# Nanobody substitutions against a bacterial antitoxin domain

The target was the bacterial antitoxin Xre/MbcA/ParS-like toxin-binding domain-containing protein.

Target sequence: MINNAISDSLINNFLGLFTDTGEVKIEETRNFLSLSKVELASAFGLSQDQIREERMAAKTKERFAELATALEYVAETFDGDKTKTSFWLNTPNPNFGGATPKSLIIKGRYQKLLKFILAAKQGY

Starting nanobody, numbered sequentially along the chain: QVQLQESGGGLVQAGGSLRLSCAASGSTLSDSAMGWYRQAPGKEREFVATISNPDSTNYADSVKGRFTISRDNAKNTVYLQMNSLKPEDTAVYYCAVGDLSGSSPLGLTVYWGQGTQVTVSS

Folding the sequences together gives this model.
């Protein structure tokens, strides 16, 4: 099993964030989040050159794959509904002190978001 | 129950502008995200723009730089200023509000307006 932080190795790919071979699609992930390249790079502490898919380090690809997996899990919770997934990401959430889930990503805190999503899927 | 009323649609020539409005009423809207979606004939409803409190905005790539979403908190009204309109922008535009109601921490309900037609002629 290659999926380390996400125990479910079968990702439904409702948002289309992965290729058929399981590689993360960085541009599709950025577009789904409505982030500029500058915003995405800043969120991960990277330069714009470091987020170009043809030059991206393997560890950086893993970090984006973790983010994309979290987004796909939210979509799965909504039965593949992209609209509900997008709204959830942009809705102020009491579990984050009134911050939006997308704002956590922008501030470089995608791992906090991933932990929340995993816990919520376990019924907590 | 949230109720949404769109206005401002119509017929416009390419390169023109329109301003859509959506007034929201009902319970508990203060922290909800509001947005615009559109649906062209034979296509799926697609995201256009959202605005959340505190005024964070998001846009589809196809409309960035041409459309501006804004909100008047006193009137619970969201606006979509559409400039440099193209025939491909022709669609029914829907106002939407996301509500974090439900038994799950990921629970969400989306309320929709009736839609307003925007037609851009070449």
């Amino acid at each position: 099993m290659i999926n380390n932080a996400i125990s479910d190795s079968l990702i439904n790919n409702f948002l289309g964030l992965f290729t058929d071979t399981g590689e993360v699609k960085i541009e599709e992930t950025r577009n789904f989040l409505s982030l500029s390249k500058v915003e995405l790079a800043s969120a991960f502490g990277l330069s714009q050159d470091q987020i170009r898919e043809e030059r991206m380090a393997a560890k950086t690809k893993e970090r984006f794959a973790e983010l994309a997996t979290a987004l796909e899990y939210v979509a799965e919770t909504f039965d593949g509904d992209k609209t509900k997934t997008s709204f959830w990401l942009n809705t102020p959430n009491p579990n984050f002190g009134g911050a939006t889930p997308k704002s956590l990503i922008i501030k470089g805190r995608y791992q906090k978001l991933l932990k929340f999503i995993l816990a919520a899927k376990q019924g907590y | 129950q949230v109720q949404l009323q769109e206005s401002g649609g119509g017929l416009v020539q390419a390169g023109g502008s329109l301003r859509l409005s959506c007034a929201a009423s009902g319970s508990t809207l203060s922290d909800s995200a509001m947005g615009w979606y559109r649906q062209a004939p034979g296509k799926e409803r697609e995201f256009v723009a959202t605005i959340s409190n505190p005024d964070s905005t998001n846009y589809a790539d196809s409309v960035k730089g041409r459309f501006t979403i804004s909100r008047d908190n006193a009137k619970n009204t969201v606006y979509l200023q559409m400039n440099s309109l193209k025939p491909e922008d022709t669609a029914v535009y829907y106002c939407a509000v996301g509500d974090l109601s439900g038994s799950s921490p990921l629970g969400l309900t989306v309320y929709w307006g009736q839609g307003t037609q925007v037609t851009v002629s070449s």

Every structure and binding effect described here was predicted by computation, not measured.

## CDR3 and the target's helices

The first variant put lysine in place of Leu106, a CDR3 residue that rested against the target's Thr77, Trp88 and Ala120. Predicted affinity was about the same, and the parent sequence kept leucine. The lysine only grazed target Thr77 and Ala120, and the binder shifted: its framework Tyr37 gained hydrogen bonds to target Ser86, while its Ala33 and Asn58 lost contact with target Thr91 and Lys102, respectively. The new bonds may have offset the losses.

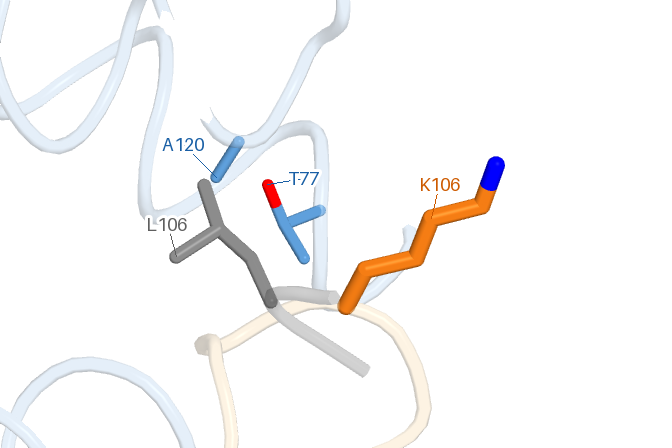
Lysine (orange) in place of Leu106 (gray), with target Thr77 and Ala120 (blue) and the old binder laid onto the new pose. In every panel, a dashed line is a polar contact in that particular model; the text goes by what most predictions agree on, which may be fewer bonds.

Next came threonine in place of Ser103, a CDR3 residue with no lasting target contact. Predicted binding was essentially unchanged, so serine stayed. Threonine made no steady contact either, and its extra methyl group probably had nothing on the target to pack against.

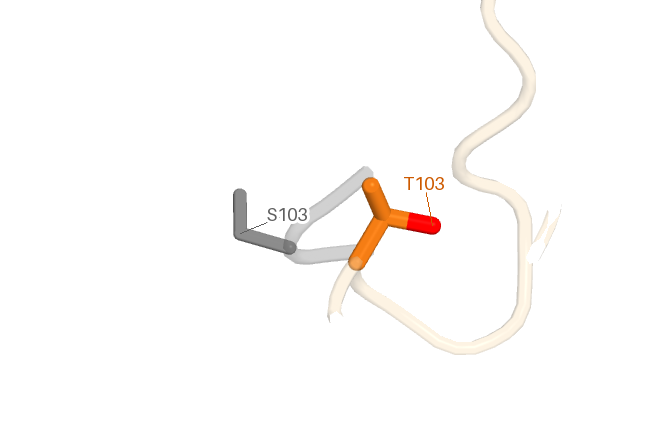
Threonine in place of Ser103, with no target residue near enough to draw.

Methionine was then tried in place of Leu108, which lay in CDR3 against the target's Phe78, Lys84, Phe87 and Trp88. This variant was a better predicted binder and became the parent sequence. Methionine kept those partners and also reached target Thr91. Elsewhere, binder Val110 gained contact with target Thr83, and binder Asn58 stopped packing against target Lys102. A longer, unbranched hydrophobic side chain probably followed this aromatic surface more closely.

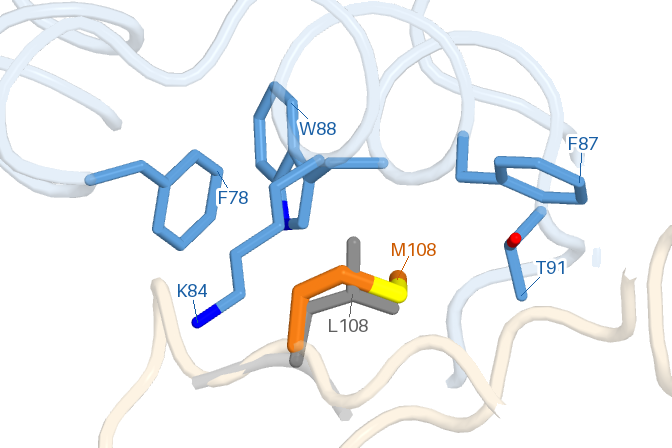
Methionine in place of Leu108, with target Phe78, Lys84, Phe87, Trp88 and Thr91.

The following substitution was leucine in place of Gly98, a CDR3 residue that just brushed target Phe87. Predicted affinity was far lower, and glycine was retained. The variant could not be placed on the target with confidence, leaving its contacts unknown. There may have been too little room for leucine, or the loop may have needed glycine's backbone freedom.

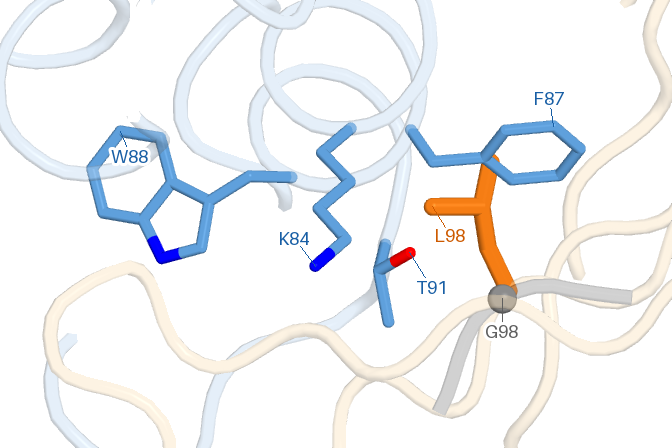
Leucine in place of Gly98, laid onto the earlier design's pose, with target Lys84, Phe87, Trp88 and Thr91.

Threonine in place of Ser103 was tried again, now alongside Met108, with the serine still lacking a stable target contact. This time it was predicted to diminish binding and was dropped. Threonine again found no steady partner, and binder Val110 lost its contact with target Thr83. Any effect was presumably indirect, since contacts at position 103 did not explain why the two backgrounds differed.

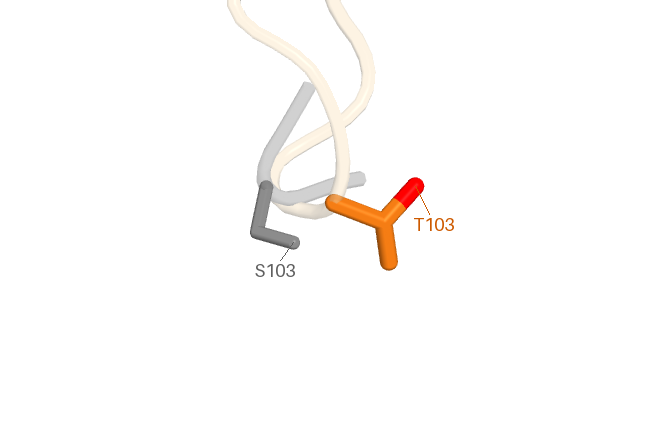
Threonine in place of Ser103 in the Met108 background, with no target residue close enough to show.

Another CDR3 variant carried lysine in place of Pro105, whose ring sat against the target's Phe116 and Ala120. It was a much poorer predicted binder, so proline remained. No reliable binding pose emerged. Proline both restrains a loop and offers a compact nonpolar surface, and a flexible, charged lysine may have forfeited both advantages.

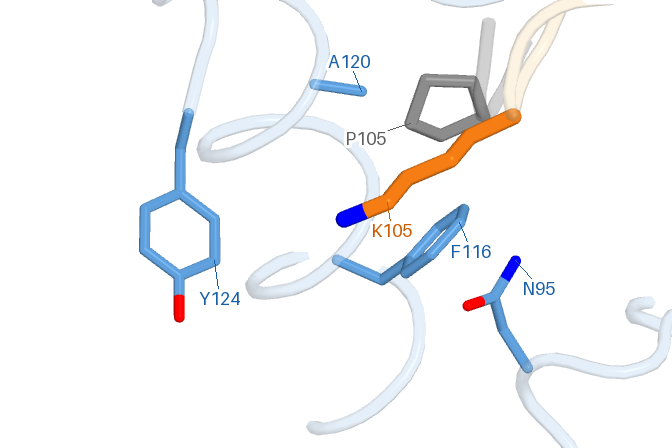
Lysine in place of Pro105, with target Asn95, Phe116, Ala120 and Tyr124.

## CDR2 and CDR3 around the target's Thr91–Pro94 loop

In CDR2, leucine went in place of Asn58, which touched target Ser34 and formed hydrogen bonds to target Asn90 and Lys102. Predicted affinity was lower, and the parent sequence stood. Leucine merely packed against Asn90. Although similar in size to asparagine, its side chain cannot form hydrogen bonds, which likely made it less suited to these polar neighbours.

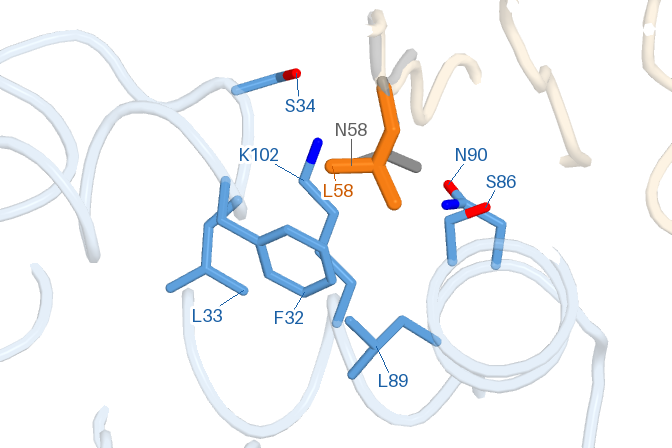
Leucine in place of Asn58, with the old binder laid onto the new pose and target Phe32, Leu33, Ser34, Ser86, Leu89, Asn90 and Lys102.

Isoleucine in place of Leu100 altered a CDR3 side chain that met the target's Thr91 and Asn93. The substitution was predicted to diminish binding sharply and was not kept. Isoleucine held on to Thr91 alone, and binder Val110 lost target Thr83. Binder Tyr37 gained a hydrogen bond to target Ser86 and binder Thr50 met target Phe87, but these did not compensate. Moving the branch nearer the backbone probably spoiled the fit against the target loop.

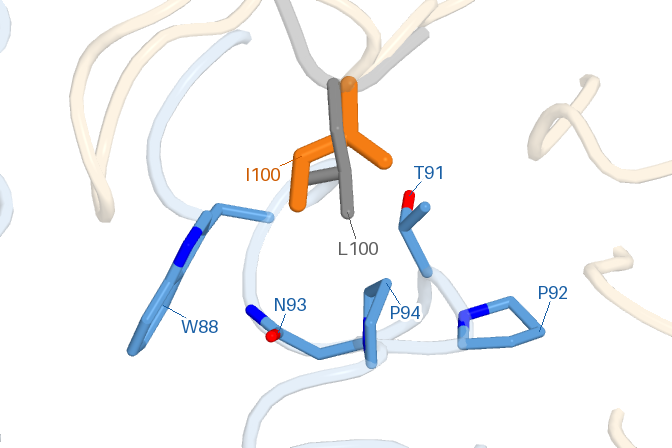
Isoleucine in place of Leu100, with target Trp88, Thr91, Pro92, Asn93 and Pro94.

Back in CDR2, leucine was put in place of Ser52, which contacted target Pro92. Predicted affinity was higher, and Leu52 joined Met108 in the parent sequence. Leucine lay against both Pro92 and Pro94 of the target, whose nonpolar rings plausibly suited a larger hydrophobic partner. The pose also shifted. Binder Tyr37 now packed against target Ser86 and hydrogen-bonded to its side chain and backbone, while binder Ala33 left target Phe87 and binder Asn58 lost its bonds to the side chains of target Asn90 and Lys102. Some of the gain may have come from this rearrangement.

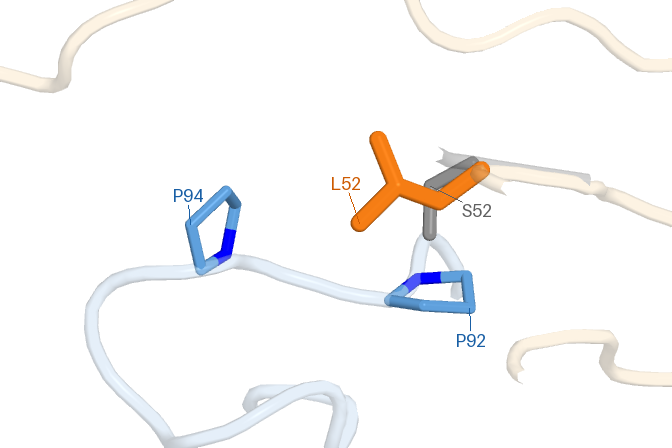
Leucine in place of Ser52, with target Pro92 and Pro94 and the old binder laid onto the new pose.

The same position then received isoleucine in place of Leu52, the residue spanning target Pro92 and Pro94. The result was a poorer predicted binder, and leucine stayed. Like the original serine, isoleucine touched only Pro92. This suggested that reaching Pro94 mattered more than hydrophobicity alone.

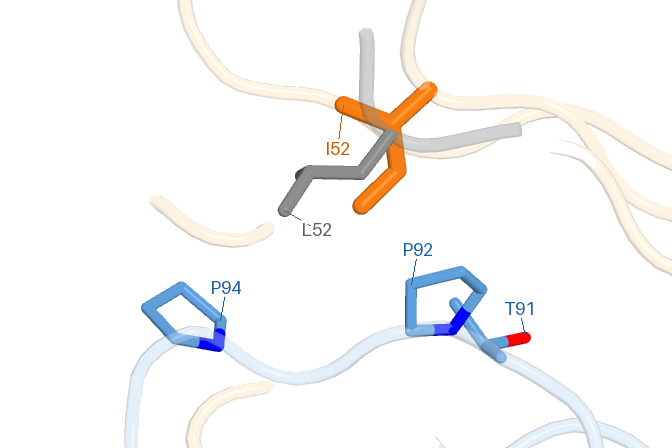
Isoleucine in place of Leu52, with target Thr91, Pro92 and Pro94.

## Positions near the target's Phe87 and Pro92

Proline was tested in place of Gly98 in CDR3, where glycine still only skimmed target Phe87. Predicted affinity was much lower, and the variant was set aside. Proline packed against target Phe87 and Thr91, and binder Met108 regained a contact with target Lys84, but binder Tyr37 lost its packing and hydrogen bonds with target Ser86. Taken with the leucine result, this suggested that position 98 needed glycine's small size or flexibility.

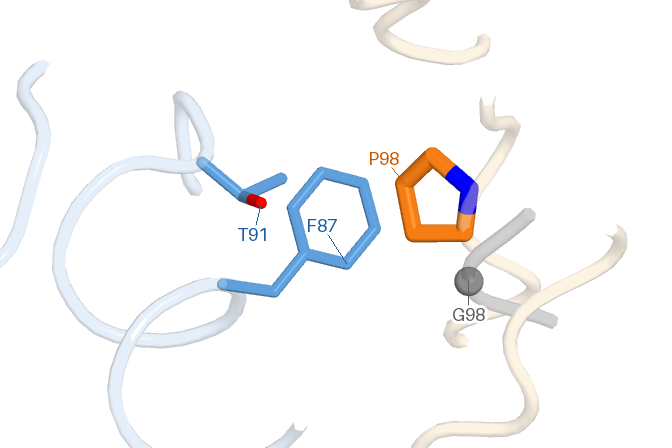
Proline in place of Gly98, with target Phe87 and Thr91.

Serine in place of Thr57 removed a methyl group from a CDR2 residue in marginal contact with target Pro92. It was predicted to diminish binding, so threonine was kept. Serine touched Pro92 just as lightly, and the contacts offered no explanation.

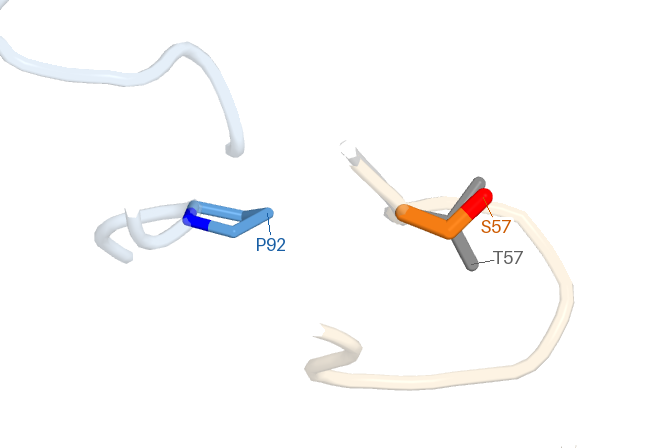
Serine in place of Thr57, with target Pro92.

At the base of CDR3, lysine went in place of Val97, which scarcely met target Phe87. This made a far poorer predicted binder and was not carried forward. Lysine kept the faint contact, but further along the loop, binder Leu106 lost its packing against target Val74. Valine may have supported the shape of CDR3 in a way that a long, charged side chain could not.

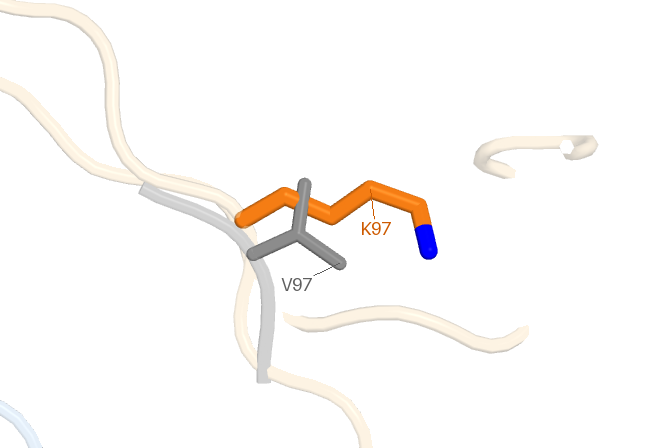
Lysine in place of Val97, with no target residue near enough to draw.

Valine in place of Met108 shortened the CDR3 side chain that now lay across the target's Phe87, Trp88 and Thr91. Predicted affinity was far lower, and methionine was retained. Valine lost those partners and touched target Phe78 instead. Binder Tyr37 also lost its packing and its bond to the backbone of target Ser86, and the salt bridge between binder Glu44 and target Lys82 disappeared. The order of methionine, then leucine, then valine was consistent with a need for reach here, although the comparisons used different parent sequences.

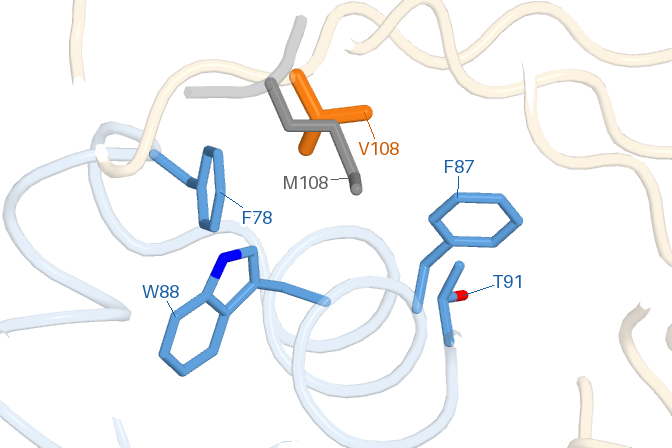
Valine in place of Met108, with target Phe78, Phe87, Trp88 and Thr91.

In CDR1, valine was put in place of Met34, which had only a glancing contact with target Phe87. The substitution was predicted to diminish binding greatly, and the parent sequence was left as it was. Valine likewise grazed Phe87, while binder Ala33 gained contact with target Thr91 and binder Leu106 lost target Val74. This side chain usually points into a nanobody's core, so altered internal packing may have displaced the binding loops.

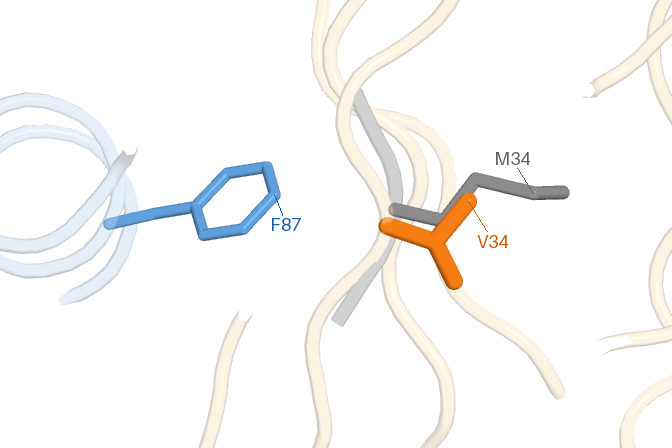
Valine in place of Met34, with target Phe87.

## The whole interface

The best design overall carried leucine in place of Ser52 and methionine in place of Leu108. It was a far better predicted binder than the starting nanobody, and its interface was modelled with moderate confidence.

Final sequence: QVQLQESGGGLVQAGGSLRLSCAASGSTLSDSAMGWYRQAPGKEREFVATILNPDSTNYADSVKGRFTISRDNAKNTVYLQMNSLKPEDTAVYYCAVGDLSGSSPLGMTVYWGQGTQVTVSS

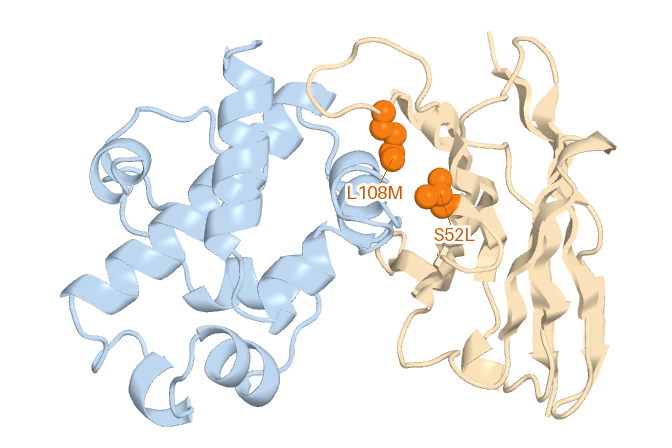
The final complex, with the target pale blue, the binder pale orange and the substituted Leu52 and Met108 side chains as orange spheres.

Against this target, the predictions favored hydrophobic side chains with enough reach: methionine at binder position 108 across target Phe87, Trp88 and Thr91, and leucine at 52 across target Pro92 and Pro94. They also preferred leucine at 100, proline at 105 beside target Ala120, and a polar asparagine at 58, which in the final model bonded to the backbone of target Asn90. Binder Leu106 and Val110 covered more of the target's helices, though lysine had been tolerated at 106 in the starting design. The framework took part as well, with Tyr37 hydrogen-bonding to target Ser86 and Glu44 pairing with target Lys82.

The predictions disfavored side chains branched next to the backbone at binder positions 34, 52, 100 and 108, lysine at 97 or 105, and leucine or proline at 98. They favored leaving the binder's Met34, Thr57, Val97, Gly98 and Ser103 as they were, even though these residues made little or no contact with the target.